The target was a type II toxin-antitoxin system HicA family toxin from Nitrososphaerota.

Target sequence: MSLYNHDWRKVIKILKKFGFDVTRQRGSHLILKKDGKIISVPRHSPIAMPTLRSILIQAGISENDFVKFL

Starting antibody Fv, numbered sequentially along each chain: VH: QVQLQQPGTELVNPGASLKMSCKTSGYTFTEFDIHWVKQTPGQGLEWIGAIYPKSGETSYSQKFKGKATLTTDTSSSTAYMQLSSLTSEDSAVYYCARLEEGYFDYWGQGTSVTVSS VL: QIVLTQSPSSLAVSVGEKVTLSCKSSQSLYFSDLNRNELAWYQQKSGRSPKLLLHWASTRASGVPDRFTGSGSGTDFTLTISSVKAEDLAVYYCQQDEEEPLTFGGGTKLEIK

Predicted starting complex, target first:
């Protein structure tokens, strides 16, 4: 279960390796941007697997590429 | 103008459950989290948990897991907290508050709960 | 969890005096991705709900008089009231949002002589 329940800080760190920058926060969610793509990441842990999968789809990141940095 | 309306007082029997409301207005309900905070007489403020109306996702302080249940009704822009198995230790003022970027910019007036005897 | 320790627990001052309230965190509150400290200050008058004074350690909320200033970073934070008014009678709380559970300090009660 490589996408199972990860810490939000670790998720953010990996998304930054894919070129996303944290630009602001809205409520309890961090807003990250890359080349016109905008994604919202919960600032709480754990990030549930369905939520992380949705984030990766919106970011255009394959699960295989993401798990290499776990 | 942003408002969070709460009932003022609730008198309840030990062992009962209580569902209290936090009716919001003046902003888009689904865009901001609602948090709940307990204040006991002579005590400080204690975070209970949060609900994210856009997703329905909740987060709880470990102390309040099993005690508090957070829900929303998007059609009425209302957040709810249910407290179960009430004891005298649950007598407190309970606030709902809107979280902005790490801080509570608007608070309800608080619901004072008294668990009798 | 992050513990916030406020001092003093209470103090009494005269109108016009300068007051400095301390909030110390058990862990750094610096969030490097947004280059800010995740600390807020609230004022609570008797029988009322808390009112936001400052967020991100030093940013004043709308409508808050400029006699209220916040400073500090990392683990050590202060709230300063440059010239206390009678209406400042309240309990002052700090609060962190660096990590869940969100936590508050124990409060500082400000009394007016």
């Amino acid at each position: 279960m490589s996408l199972y329940n990860h810490d939000w800080r670790k998720v953010i760190k990996i998304l930054k390796k894919f070129g996303f920058d944290v630009t602001r926060q809205r409520g309890s969610h961090l807003i990250l941007k890359k080349d016109g793509k905008i994604i919202s990441v919960p600032r709480h842990s754990p990030i549930a697997m369905p939520t992380l999968r949705s984030i990766l789809i919106q970011a255009g990141i394959s699960e295989n590429d993401f798990v290499k940095f776990l | 103008q942003v408002q969070l309306q709460q009932p003022g007082t609730e008198l309840v029997n030990p062992g009962a459950s209580l569902k209290m409301s936090c009716k919001t207005s003046g902003y888009t309900f689904t865009e901001f989290d609602i948090h709940w905070v307990k204040q006991t007489p002579g005590q400080g403020l204690e975070w209970i948990g949060a609900i994210y109306p856009k997703s329905g996702e909740t987060s709880y302080s470990q102390k309040f897991k099993g005690k508090a249940t957070l829900t929303t009704d998007t059609s009425s822009s209302t957040a709810y907290m249910q407290l179960s198995s009430l004891t005298s230790e649950d007598s407190a003022v309970y606030y709902c508050a809107r979280l902005e970027e790490g801080y509570f910019d608007y608070w309800g007036q608080g619901t004072s709960v008294t668990v009798s005897s | 969890q992050i513990v916030l320790t406020q001092s003093p627990s209470s103090l009494a001052v005269s109108v016009g005096e300068k007051v400095t309230l301390s909030c110390k965190s058990s862990q750094s509150l610096y969030f490097s991705d947004l280059n800010r400290n995740e600390l807020a200050w609230y004022q609570q008058k008797s029988g009322r709900s808390p009112k936001l004074l400052l967020h991100w350690a030093s940013t004043r909320a709308s409508g808050v008089p400029d006699r209220f200033t916040g400073s500090g970073s990392g683990t050590d934070f202060t709230l300063t009231i440059s010239s206390v008014k009678a209406e400042d009678l309240a309990v002052y709380y700090c609060q962190q949002d660096e990590e869940e559970p969100l936590t508050f300090g124990g409060g500082t009660k400000l009394e007016i002589k």

All structures and binding effects here were computed, and none of these antibodies was made or assayed.

## Trial 1: VH Gly102 and VL Phe31

The first trial applied VH p.Gly102Lys / VL p.Phe31Met to the starting template. VH Gly102 in CDR-H3 grazed the target's Gln25 and Gly27, while VL Phe31 in CDR-L1 packed against Trp8, Leu30 and Arg43. (Residues without a VH or VL label belong to the target.)

The pair was computed to be unfavorable. Methionine kept the same partners, but lysine lay against Gln25 and Arg43, and VH Asp33 lost its packing on Ser28. Repulsion from Arg43 was a plausible cause, though losing the aromatic ring may also have mattered.

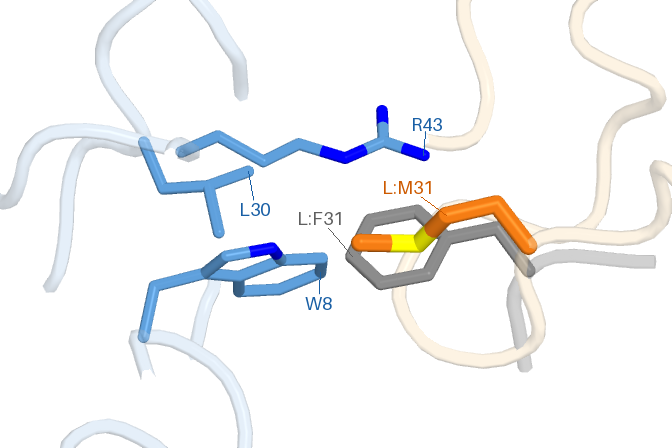
VL p.Phe31Met beside Trp8, Leu30 and Arg43, with the old side chain gray, the new one orange and target residues blue. These views use one predicted model apiece and draw its polar contacts as dashes; a bond that most other predictions lack is treated as absent in the text.

## Trial 2: VH Asp33 and VL Leu34

Next came VH p.Asp33Gly / VL p.Leu34Arg. The CDR-H1 aspartate hydrogen-bonded to both the backbone and side chain of Ser28, and the CDR-L1 leucine rested on the strand from Val22 to Arg24.

The predicted effect was strongly negative, and no reliable pose emerged. Glycine could not supply those side-chain hydrogen bonds, and arginine put a positive charge near Arg24. Either could have been responsible.

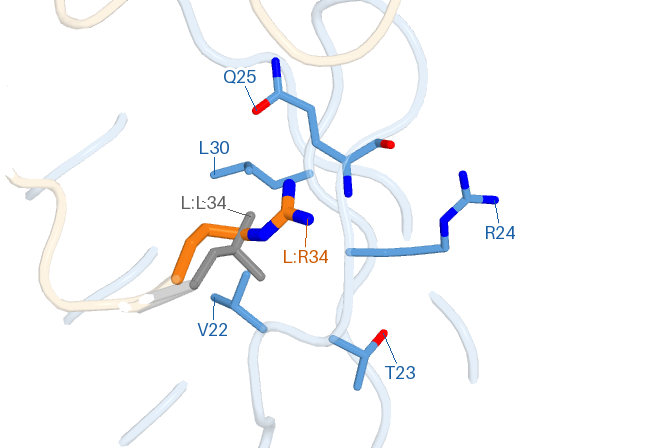
VL p.Leu34Arg, overlaid on the earlier design's pose, near Val22, Thr23 and Arg24.

## Trial 3: VH Glu101 and VL Asp33

VH p.Glu101Gly / VL p.Asp33Ala replaced two acids. The CDR-H3 glutamate formed a salt bridge with Arg24 and contacted Gln25, while the CDR-L1 aspartate paired with Lys16 and touched Val22.

This was predicted to be neutral, and the template stayed. Glycine only brushed Gln25 and Gly27, and alanine retained the Val22 contact. Both salt bridges seemed dispensable here, perhaps because exposed ion pairs gain little over contact with water.

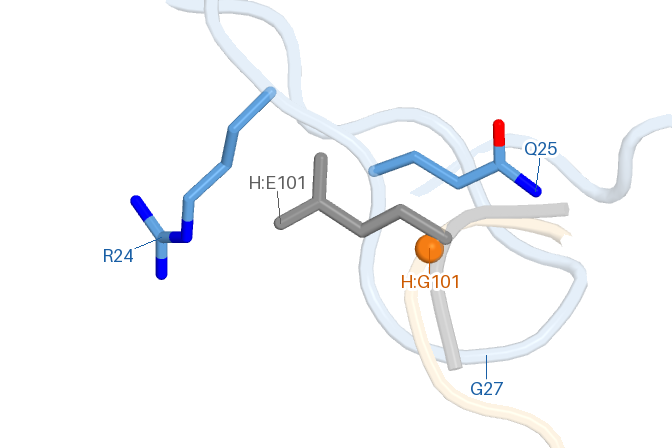
VH p.Glu101Gly with Arg24, Gln25 and Gly27.

## Trial 4: VL Leu34 and VL Glu38

VL p.Leu34Asn / VL p.Glu38Trp altered the leucine lying along Val22 to Arg24 and a CDR-L1 glutamate that packed and formed a salt bridge with Arg43.

The variant underperformed badly in silico and could not be placed with confidence. Asparagine may have covered the strand less well than leucine, while tryptophan removed a countercharge for Arg43 and added bulk.

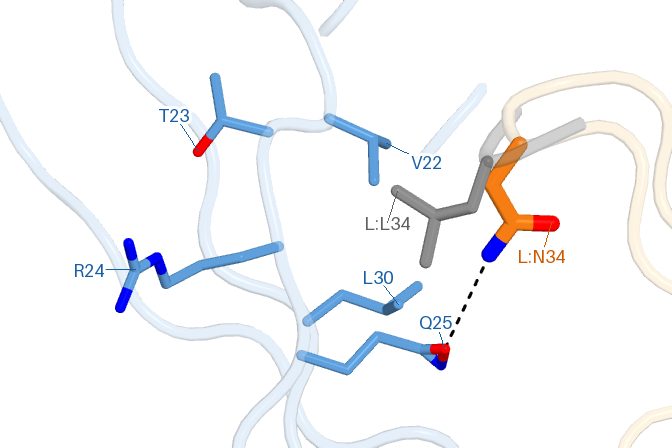
VL p.Leu34Asn alongside Val22, Thr23 and Arg24.

## Trial 5: VH Phe32 and VL Asp33

In VH p.Phe32Gly / VL p.Asp33Arg, the outgoing CDR-H1 phenylalanine had only marginal contact with Arg26, and the aspartate was the partner of Lys16.

These mutations were predicted to impair binding severely, leaving the pose uncertain. Since the aspartate had been expendable in trial 3, losing its salt bridge seemed an insufficient explanation. Arginine may have repelled Lys16, or glycine may have loosened CDR-H1.

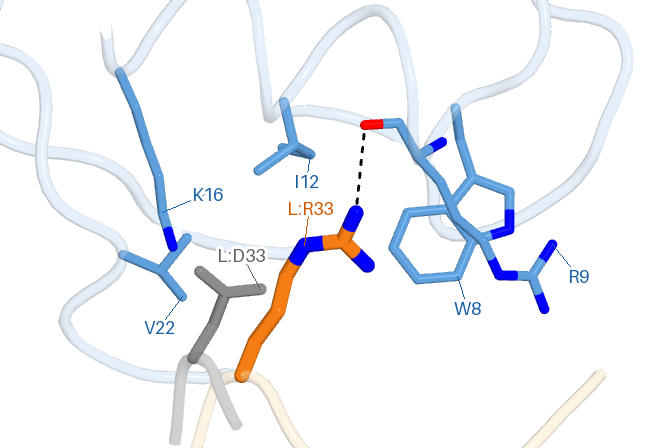
VL p.Asp33Arg near Arg9, Ile12, Lys16 and Val22.

## Trial 6: VH Tyr52 and VL Phe31

VH p.Tyr52Lys / VL p.Phe31Ile exchanged two aromatic residues. The CDR-H2 tyrosine leaned on His29, and the phenylalanine on Trp8, Leu30 and Arg43.

The combination was predicted to be highly deleterious and gave no trustworthy complex. Branched isoleucine might have fitted poorly where a flat ring had been, and lysine added positive charge against an already basic surface.

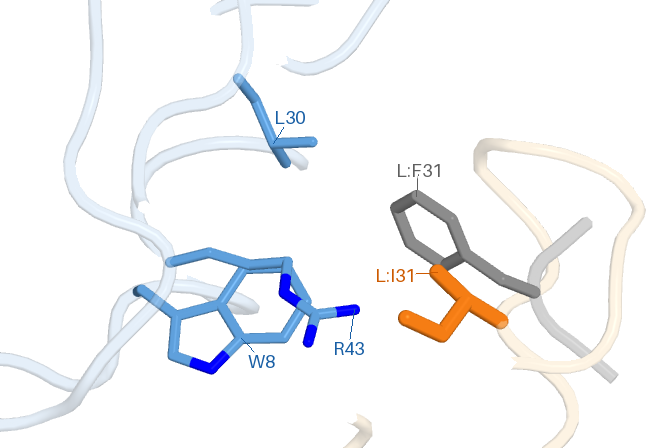
VL p.Phe31Ile with Trp8, Leu30 and Arg43.

## Trial 7: VH Tyr52 and VH Gly102

VH p.Tyr52Asn / VH p.Gly102Arg changed the tyrosine against His29 and the glycine skimming Gln25 and Gly27.

The predicted effect was negative. Asparagine scarcely reached Ser28 and His29, arginine packed on Gln25 and Arg43, and both VH Asp33 and VH Leu99 lost their packing on Ser28. The resemblance to trial 1 suggested that a long cation at VH position 102 repelled Arg43 and disturbed the Ser28 contacts, although neither trial changed it alone.

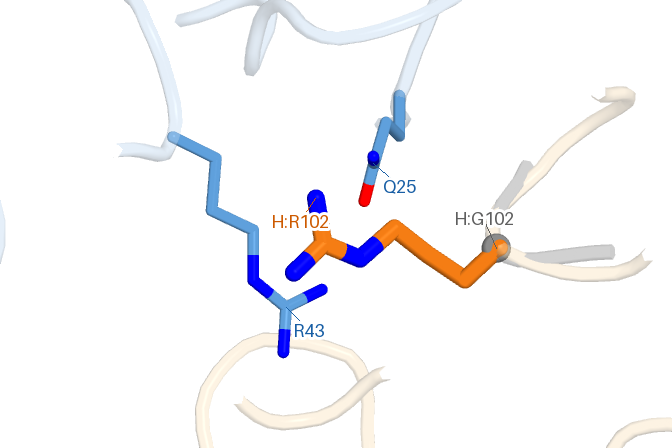
VH p.Gly102Arg next to Gln25 and Arg43.

## Trial 8: VH Lys54 and VL Glu99

VH p.Lys54Glu / VL p.Glu99Asp involved a CDR-H2 lysine with no persistent target contact and a CDR-L3 glutamate salt-bridged to Arg9.

The pair was predicted to improve binding and became the template. The shorter aspartate kept the salt bridge and also packed against Arg9, while VH Glu54 remained out of contact. A closer fit at Arg9, longer-range attraction to the basic target, or both could have contributed.

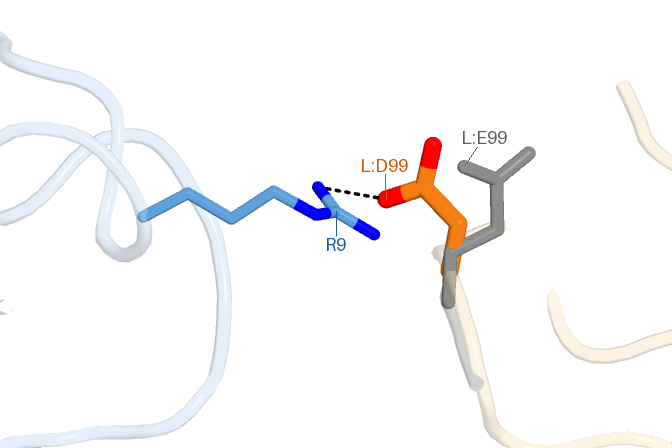
VL p.Glu99Asp and the target's Arg9.

## Trial 9: VL Arg36 and VL Asp99

VL p.Arg36Glu / VL p.Asp99Gly followed. The CDR-L1 arginine hydrogen-bonded to Gln25 despite sitting near the like-charged Arg43, and the aspartate held Arg9.

This was computed to be very unfavorable, with no dependable pose. An acid near Arg43 might look attractive, but any benefit was probably outweighed by giving up the Gln25 hydrogen bond, the Arg9 salt bridge, or both.

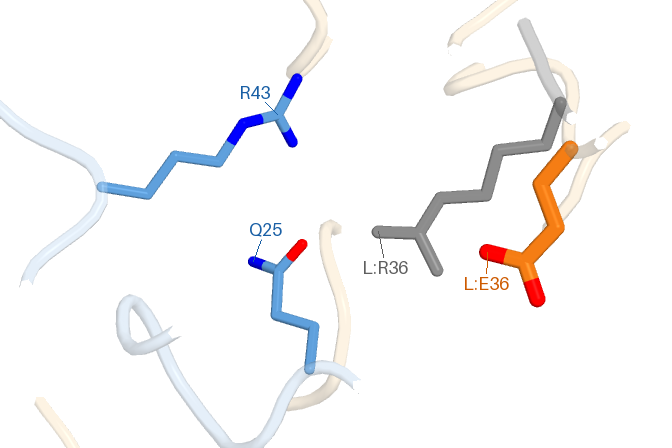
VL p.Arg36Glu beside Gln25 and Arg43.

## Trial 10: VH Tyr52 and VL Glu98

The mutations here were VH p.Tyr52His / VL p.Glu98Arg. The tyrosine packed on His29, and the CDR-L3 glutamate bridged Arg9 and Arg43, with an additional backbone hydrogen bond to Arg9.

The variant fell far short of the template in silico. Histidine preserved the His29 contact, but the new arginine sat close to both target arginines. It and VL Asp97 gained backbone hydrogen bonds to Arg43, yet trading two salt bridges for repulsion probably dominated.

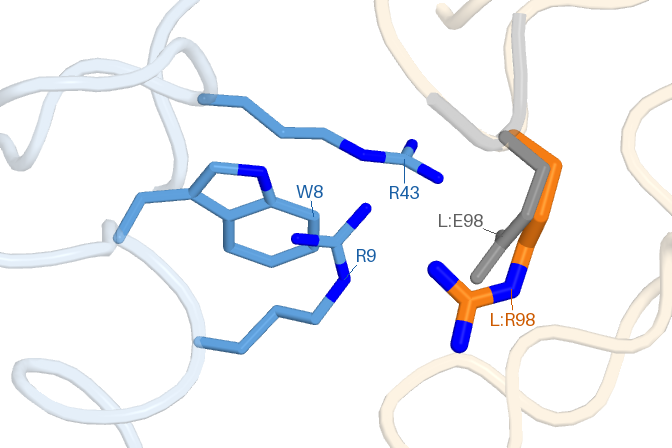
VL p.Glu98Arg with Trp8, Arg9 and Arg43.

## Trial 11: VL Leu34 and VL Glu38

VL p.Leu34Phe / VL p.Glu38Phe replaced the leucine, now touching Val22 and Arg24, and the glutamate paired with Arg43.

The predicted effect was sharply negative, and the binding mode was unresolved. As in trial 4, an aromatic ring had displaced a countercharge for Arg43, a likely shared cause. Phenylalanine may also have been too bulky for the leucine's site.

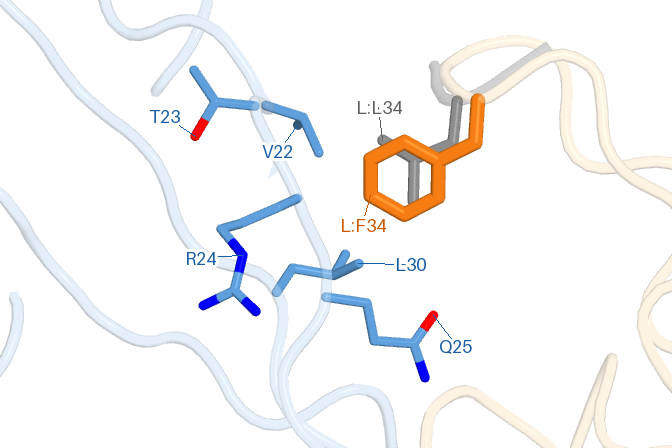
VL p.Leu34Phe near Val22, Thr23 and Arg24.

## Trial 12: VH Glu101 and VL Asp33

VH p.Glu101Asn / VL p.Asp33Ala revisited the positions of trial 3. In this template the glutamate only packed on Gln25, while the aspartate still engaged Lys16 and Val22.

The pair was predicted to impair binding greatly, and no convincing pose was found. The contacts did not explain this. The same alanine had been tolerated alongside VH Gly101, so the asparagine or the changed template may have made the difference.

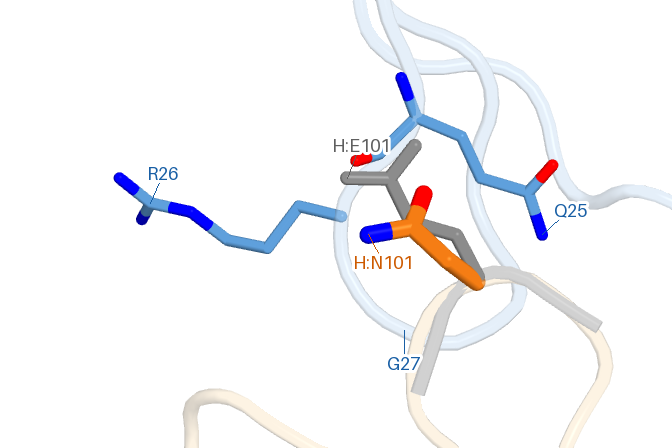
VH p.Glu101Asn with Gln25, Arg26 and Gly27.

## Trial 13: VH Asp33 and VL Glu100

VH p.Asp33Glu / VL p.Glu100Gln lengthened the acid that packed and hydrogen-bonded with Ser28, and neutralized a CDR-L3 glutamate resting on His44.

This was predicted to be beneficial and was carried forward. VH Glu33 packed on Gly27 and Ser28 and bonded to the serine's backbone and side chain, while glutamine stayed on His44. New hydrogen bonds involving backbone atoms also linked VH Glu100 to Gly27, VH Glu101 to Gln25, and VL Glu98 to Arg43. The longer acid may have seated the Gly27–Ser28 loop better, though the glutamine could share the credit.

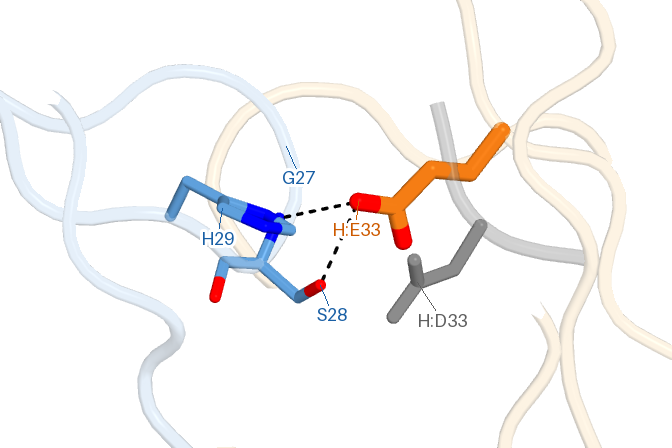
VH p.Asp33Glu at Gly27, Ser28 and His29.

## Trial 14: VH Glu31 and VL Asp97

VH p.Glu31Arg / VL p.Asp97Asn altered two lightly engaged acids. The CDR-H1 glutamate, originally salt-bridged to Arg26, now only grazed it, and the CDR-L3 aspartate brushed Gln25 and Arg43.

The variant outperformed the template in silico and replaced it. Arginine made no lasting target contact, and asparagine kept the same faint ones, so the contacts left the gain unexplained. It did suggest that more negative charge was not always preferable.

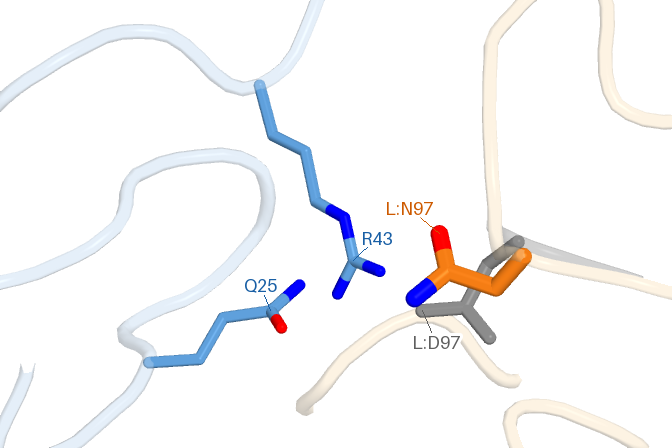
VL p.Asp97Asn near Gln25 and Arg43.

## Trial 15: VH Glu57 and VL Asp33

VH p.Glu57Ser / VL p.Asp33Tyr changed a CDR-H2 glutamate at the fringe of His44 and the aspartate that paired with Lys16 and packed on it and Val22.

The pair was predicted to be neutral and was not adopted. Serine had no stable contact, while tyrosine lay across Ile12, Lys16 and Val22. Broader packing may have offset the lost salt bridge.

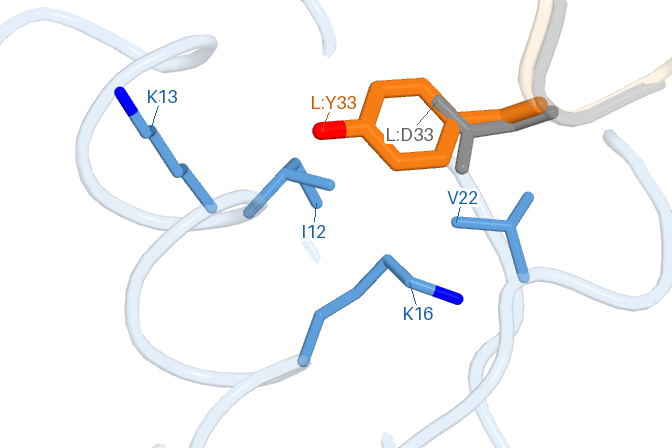
VL p.Asp33Tyr with Ile12, Lys16 and Val22.

## What the predictions favored

The best design came from trial 14 and carried VH p.Glu31Arg / VH p.Asp33Glu / VH p.Lys54Glu / VL p.Asp97Asn / VL p.Glu99Asp / VL p.Glu100Gln. It was predicted to bind far better than the start, with a confidently modelled interface.

Final sequence: VH: QVQLQQPGTELVNPGASLKMSCKTSGYTFTRFEIHWVKQTPGQGLEWIGAIYPESGETSYSQKFKGKATLTTDTSSSTAYMQLSSLTSEDSAVYYCARLEEGYFDYWGQGTSVTVSS VL: QIVLTQSPSSLAVSVGEKVTLSCKSSQSLYFSDLNRNELAWYQQKSGRSPKLLLHWASTRASGVPDRFTGSGSGTDFTLTISSVKAEDLAVYYCQQNEDQPLTFGGGTKLEIK

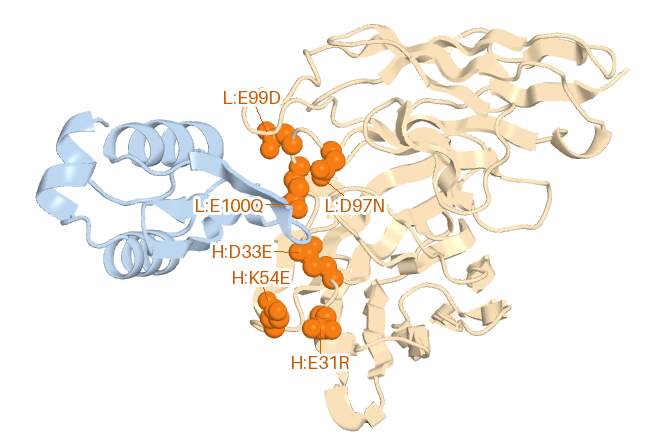
The final complex, with the target pale blue, the binder pale orange and side chains that differ from the start as orange spheres.

Mutations always came in pairs, so preferences at single positions remained inferences. The predictions favored acids aimed at Arg9 and Arg43: glutamate at VL 38 and 98, and aspartate at VL 99, which also contacted Trp8 in the final model. They favored VH Glu33 hydrogen-bonding to Ser28, supported by VH Leu99 packing on that loop and a backbone bond from VH Glu100 to Gly27.

Packing was best served by keeping VL Phe31 on Trp8, Leu30 and Arg43, and VL Leu34 along Val22 to Arg24. Variants replacing VH Tyr52, or VL Arg36 with its hydrogen bond to Gln25, also fared worse. VL 33 was more permissive, accepting tyrosine and, in one setting, alanine.

The main things to avoid were new positive charges facing the basic patches (VH 102 and VL 33, 34 and 98), aromatic rings in place of VL Glu38, and glycine in place of the acids holding Ser28 or Arg9. Overall, the models favored acids placed against specific partners over simply adding negative charge.